User: The target is adenine phosphoribosyltransferase from Actinomycetes.

Target sequence: MTDATAYLDALTRVIPDFPEPGILFRDLTPVFADGPALTAVADALVAPFAGGFDVIAGVEARGFALAAAAAARSGHGLLLVRKAGKLPGATLSESYALEYGEATLQVHAGQLPAGTRVLLVDDVLATGGTLGASQRLIERAGWVLAGTAVVLELEGLGGRERLAPREVVALQQG

Starting minibinder: MSEEEELEAFMRLGKRVAEEAIEDGLVETKDMAAAYEIFAQAAKRIFEEYLAAGKSSIEAYIERIENLF

The two are predicted to dock like this:
Amino acid sequence: MTDATAYLDALTRVIPDFPEPGILFRDLTPVFADGPALTAVADALVAPFAGGFDVIAGVEARGFALAAAAAARSGHGLLLVRKAGKLPGATLSESYALEYGEATLQVHAGQLPAGTRVLLVDDVLATGGTLGASQRLIERAGWVLAGTAVVLELEGLGGRERLAPREVVALQQG
Amino acid sequence: MSEEEELEAFMRLGKRVAEEAIEDGLVETKDMAAAYEIFAQAAKRIFEEYLAAGKSSIEAYIERIENLF
């Protein structure tokens, strides 16, 4: 068990019956609030890709904290991938289907030089919709997807299969 | 919009909230449909309050569904 895995096991809270009976709420915020834990998790997300990327991208909103910590720890810049909103200037967008709607992700077009190697970071791989759209957006922007790292892969939702053949590294499976 | 159509819209919004929560990792589940139904029933309860209030201030009830998390 790595230091990151030990912190995640000790500090991640799973709260049953919140906000409704039958729902299992996952709360990663105690990990973020603990400096050593946040550091260990950020370092663990980056380690498999050390030397292979120029910039870390984080997905709004909870991926921003992990990506910012990882970027600062590794001495790299941060690219923000937004789920929704209005951005001034030129943007590039990627939409993906939800069963009960559609979601759209955006980046600032041209924010990074063409060919920049981008490590994509988020806290979870669930259905793969968000991460798949983020990966395509990075590539459409003229950047190179150097890798994808998440804290938790939710098994049984088909996310890893949806991202194939693009690999994903997960610190935990659940 | 008929009352039935409004109910369907409220319940669909509840399902969307559940779907987004699962996608964002706030809900651990291996049965997405069960989670969708739980949130649809929560939205239906909110719709019933909206009816009891005389169908005024619909935006407040929509916001309550959007903020189930």

Reply: All structures and binding effects here are computed, not measured.

User: Is L26D a predicted improvement or a regression in binding?

Reply: A predicted regression. The binder's loop residue Leu26 packs against the target's Phe25 and Arg62 and makes a backbone hydrogen bond with its Arg26. Aspartate keeps that bond, still touches Phe25 and forms a salt bridge with Arg62, but the charge pair apparently cannot replace leucine's nonpolar surface.

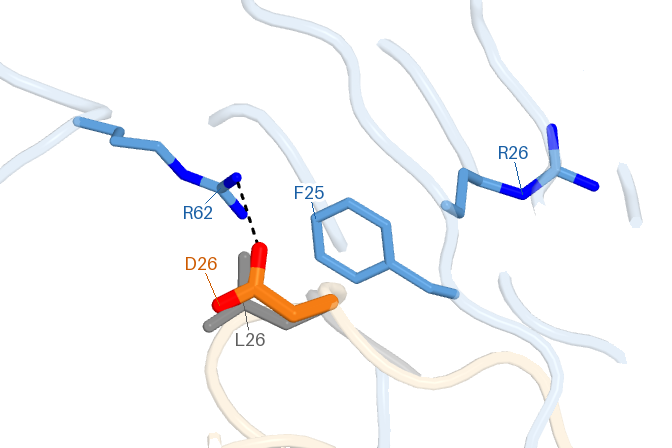
L26D beside target Phe25, Arg26 and Arg62, with the old side chain gray, the new one orange and the target blue. Dashes in these pictures mark polar contacts in a single prediction; only those that persist from model to model count as bonds in the text.

User: Is Y36L predicted to bind better, worse or the same?

Reply: About the same, so the working design stays. Leucine rests on the target's Tyr100 as tyrosine does, suggesting that this second-helix position needs no aromatic ring. The binder's Met32 loses touch with target Leu157, at no evident cost.

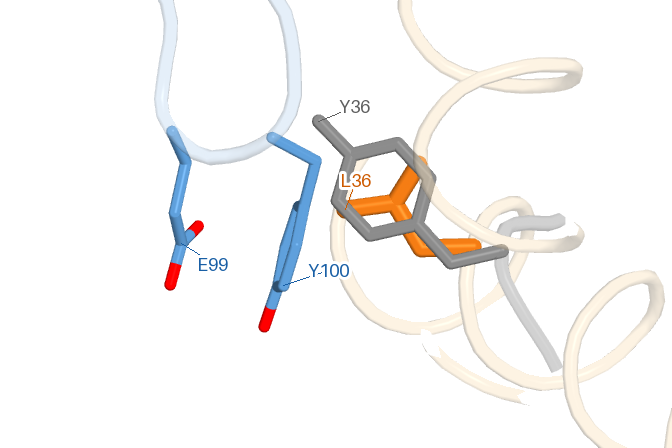
Y36L near target Glu99 and Tyr100.

User: Would I38Q leave predicted binding unaffected?

Reply: No, it drops sharply. Ile38, on the binder's second helix, covers the target's loop at Glu20, Gly22 and Ile23. Glutamine holds only Glu20, and other contacts shift across the interface. A polar amide probably makes a poor cover for this patch.

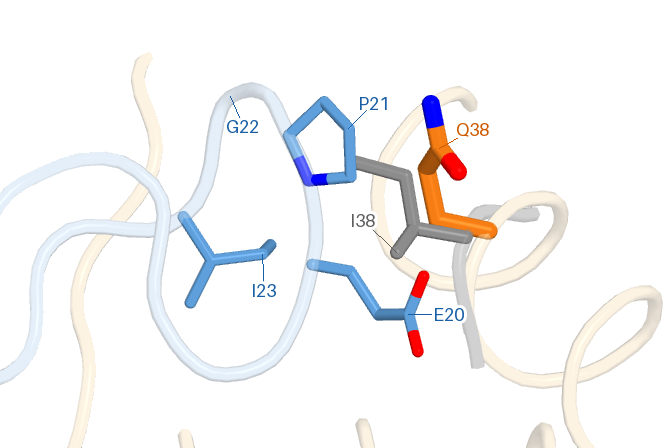
I38Q with target Glu20, Pro21, Gly22 and Ile23.

User: Does V27Y give better predicted affinity than the working design?

Reply: No, poorer. Valine and tyrosine both pack against the target's Ile23, so the contacts don't explain the loss. The large ring may fit awkwardly in the binder's loop.

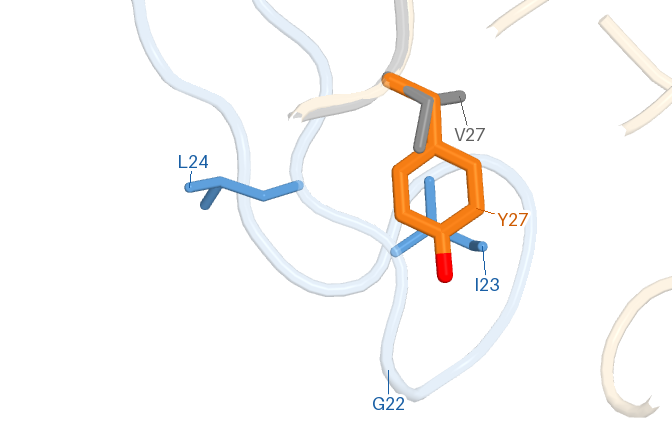
V27Y near target Gly22, Ile23 and Leu24.

User: Is E23K predicted to make the binder stickier?

Reply: No, likely less sticky. Glu23, on the binder's first helix, hydrogen-bonds to the backbone of target Thr127, Gly129 and Thr130, and to both threonine side chains. Lysine keeps a bond to Thr130 and reaches the target's Tyr96 and Leu98, but loses the backbone network. Backbone NH groups at the start of a helix typically welcome a negative charge, which probably explains the preference.

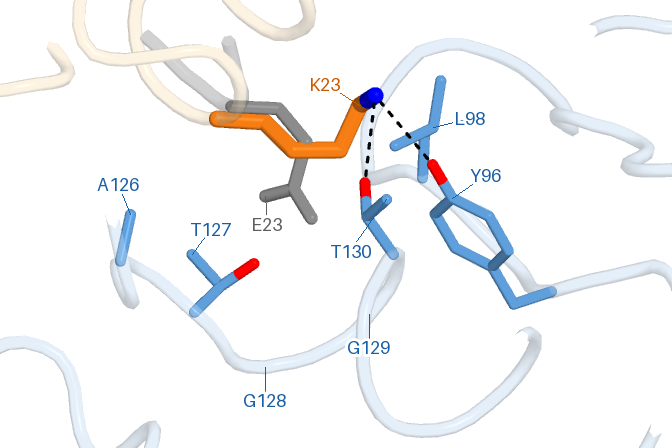
E23K with target Tyr96, Leu98 and Ala126 through Thr130.

User: Does K15R strengthen modelled binding?

Reply: No, it stays about level, and the swap is not kept. Both long, positive side chains lie against the target's Tyr100 from the binder's first helix, apparently doing the same job.

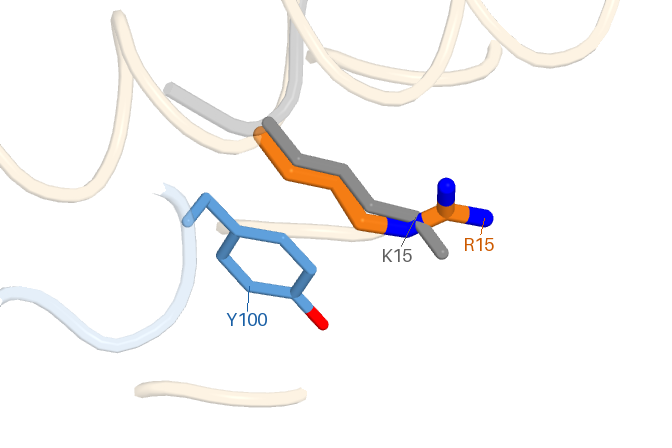
K15R beside target Tyr100.

User: Is L26M a predicted improvement or a regression?

Reply: Neither; it is on par, so the binder keeps Leu26. Methionine gives up packing on target Arg62 but retains Phe25 and the backbone bond to Arg26. Given the aspartate result, nonpolar contact with Phe25 seems to matter more than reaching Arg62.

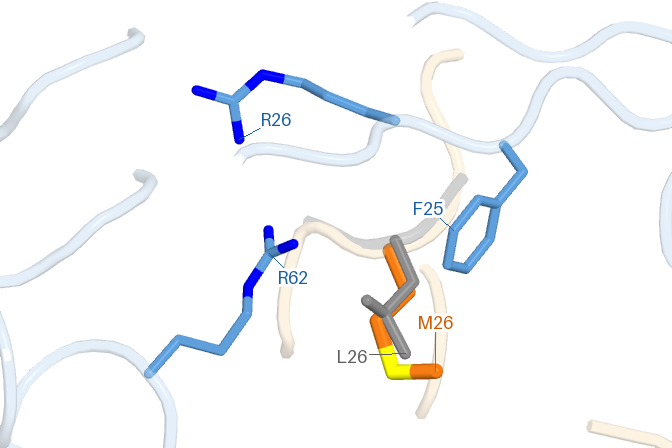
L26M with target Phe25, Arg26 and Arg62.

User: With A35V and L68F together, is predicted binding better, worse or the same?

Reply: Better, and both swaps enter the working design. On the binder's second helix, Ala35 only grazes the target's Ile23, whereas valine packs against it. Near the binder's end, Phe68 merely brushes target Pro19 and Glu20, as leucine does. The binder's Phe39 also picks up target Glu20. Fuller packing around Ile23 is a plausible cause, but neither swap is tested alone.

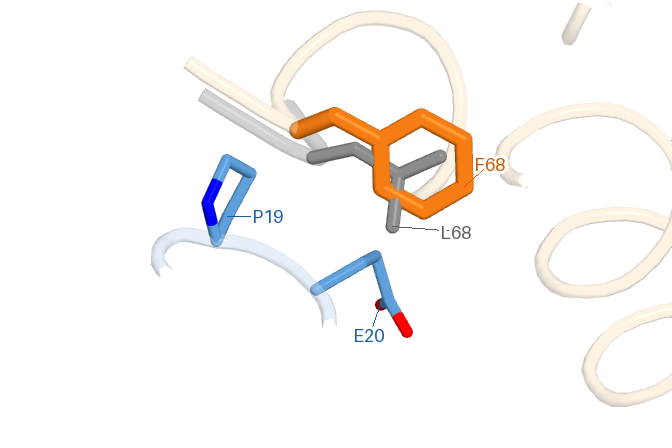
L68F near target Pro19 and Glu20.

User: Would A33E leave predicted binding unaffected?

Reply: Yes, essentially, and it is not carried forward. Ala33, on the binder's second helix, has no stable contact with the target. Glutamate lands near the target's Glu99, but any repulsion appears too mild to matter.

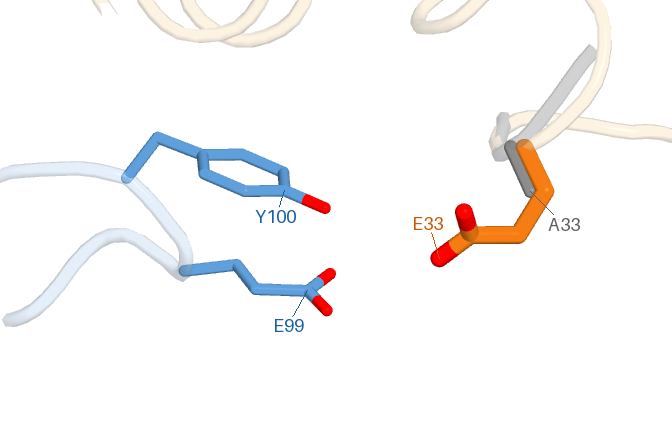
A33E near target Glu99 and Tyr100.

User: Does F39E give better predicted affinity?

Reply: No, far poorer. Phe39, on the binder's second helix, packs against target Pro19, Glu20 and Ile23. With glutamate, no reliable bound arrangement emerges, so its contacts are unknown. Presumably a negative charge is unwelcome on a largely nonpolar patch beside another glutamate.

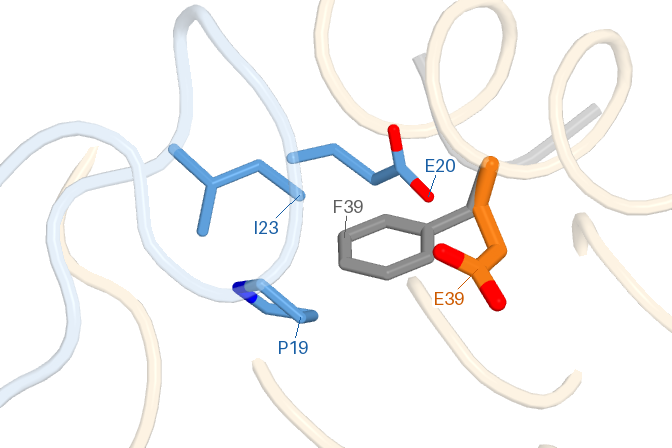
F39E with target Pro19, Glu20 and Ile23.

User: Is E28L expected to make the binder stickier?

Reply: Yes, likely stickier, and it joins the working design. In the binder's loop, Glu28 packs against target Leu24 and Arg26 and forms a salt bridge with the latter. Leucine loses the bridge but keeps that packing and a backbone bond to Leu24, while adding target Val14. Burying nonpolar surface here seems worth more than the charge pair.

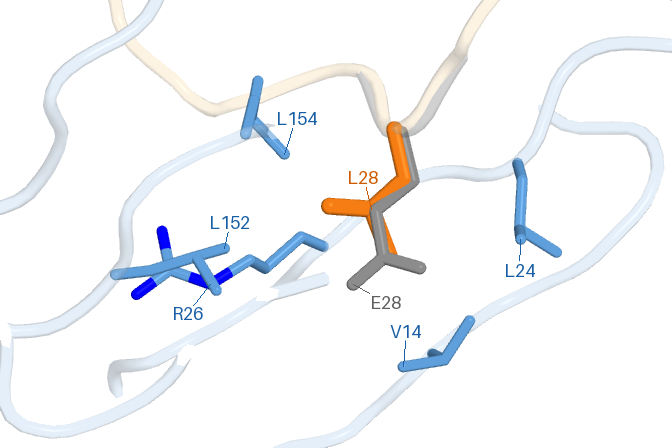
E28L with target Val14, Leu24, Arg26, Leu152 and Leu154.

User: Does V27A strengthen modelled binding?

Reply: No, it weakens it. The binder's Val27 sits against target Ile23, while alanine only skims Ile23 and Leu24. Since tyrosine also fares worse, a medium-sized nonpolar side chain seems to fit best.

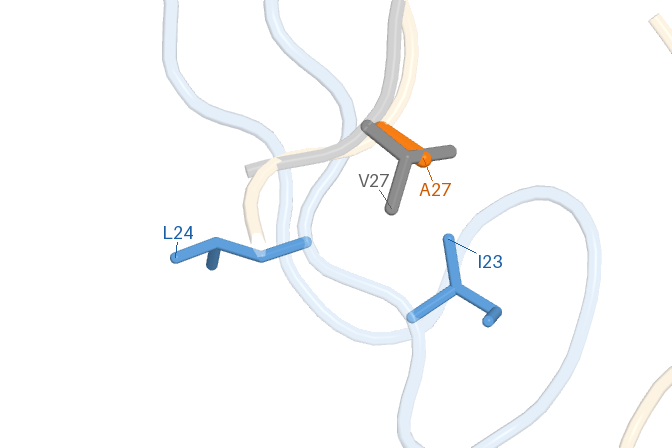
V27A beside target Ile23 and Leu24.

User: Is L26F with F69H a predicted improvement or a regression?

Reply: A large predicted regression. The binder's Phe26 retains leucine's contacts with target Phe25, Arg26 and Arg62. Its terminal Phe69 packs on target Pro19 and Phe25, whereas the more polar histidine finds no lasting contact. That loss is the likelier cause, though the swaps are not separated.

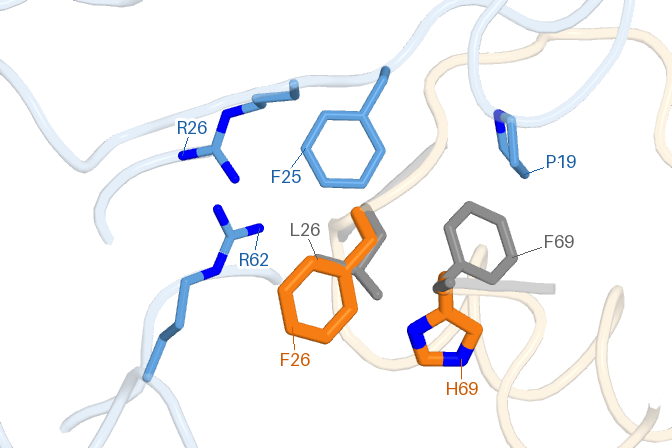
L26F and F69H with target Pro19, Phe25, Arg26 and Arg62.

User: Is K15E with D24E predicted to bind better, worse or the same?

Reply: Worse. The binder's Glu15 still touches target Tyr100, despite the reversed charge. At the end of the first helix, Glu24 keeps aspartate's salt bridge to target Lys83 but loses the backbone hydrogen bond to target Arg62. Either the charge reversal or the lost bond could be responsible.

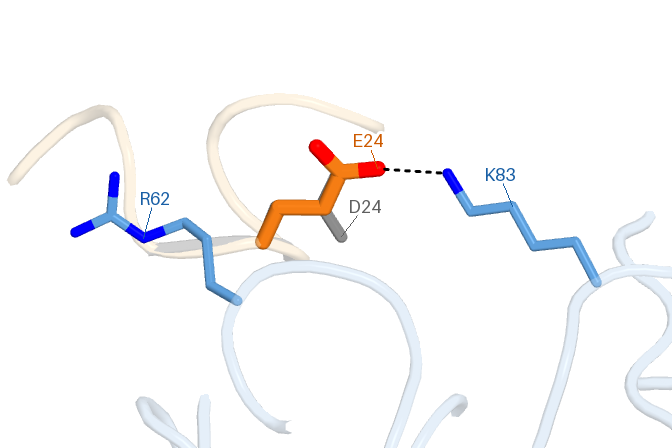
D24E with target Arg62 and Lys83.

User: Would R12K with F69A leave predicted binding unaffected?

Reply: No, it falls. On the binder's first helix, Lys12 packs against target Tyr100 as arginine does, but Ala69 no longer reaches target Pro19 and Phe25. Both variants lacking Phe69 fare worse, which suggests the ring matters, although each carries another swap.

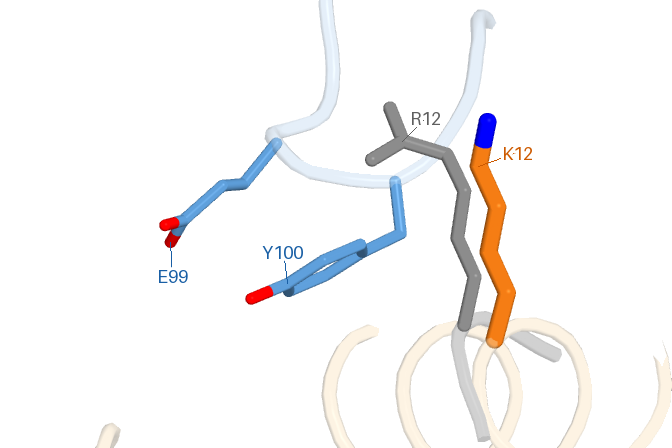
R12K near target Glu99 and Tyr100.

User: Does E19Y with A42K give better predicted affinity?

Reply: No, poorer. Glu19, on the binder's first helix, packs against target Leu98 and Glu99 and hydrogen-bonds to the backbone of Glu99 and Tyr100, despite the nearby like charge. Tyrosine keeps only Leu98. On the second helix, Lys42 retains alanine's contact with target Glu20 and adds a salt bridge. The lost backbone bonds may outweigh that gain, but the effects cannot be disentangled.

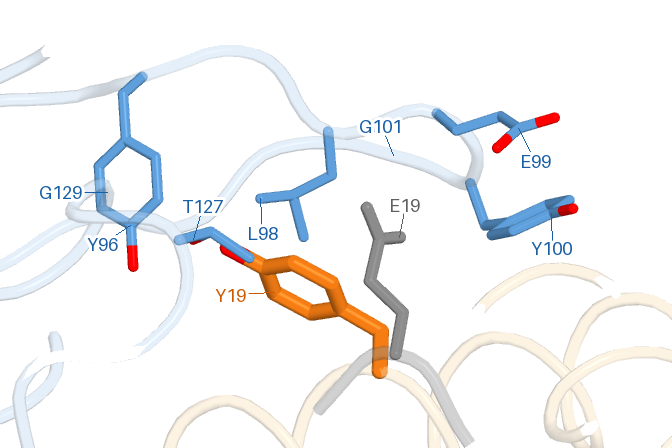
E19Y with target Tyr96, Leu98 through Gly101, Thr127 and Gly129.

User: Which design is best overall?

Reply: The one carrying E28L, A35V and L68F, which is predicted to bind far better than the start, with a confidently modelled interface.

Final sequence: MSEEEELEAFMRLGKRVAEEAIEDGLVLTKDMAAVYEIFAQAAKRIFEEYLAAGKSSIEAYIERIENFF

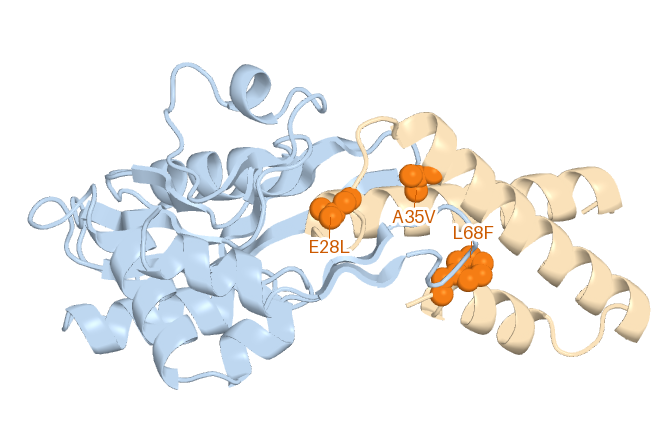
The final complex, with the target pale blue, the binder pale orange and the changed side chains as orange spheres.

User: What does this target want from a binder?

Reply: The predictions favor nonpolar cover over the target's stretch from Pro19 to Phe25. The binder's Ile38 and Phe39 are central, supported by a medium-sized Val27, leucine or methionine at 26, Leu28 reaching target Val14, and probably Val35 and Phe69.

They also favor precise polar anchors: the binder's Glu23 at the target's Thr127 to Thr130 backbone and, less certainly, its Glu19 at the Glu99 and Tyr100 backbone and its Asp24 by target Arg62 and Lys83. Around the target's Tyr100 ring there is more freedom, with lysine or arginine at binder position 15 and tyrosine or leucine at 36.

The predictions argue against a polar side chain at binder position 38, an acid at 26 or 39, lysine at 23, and a tiny or bulky residue at 27. At both 26 and 28, they prefer nonpolar packing to a salt bridge.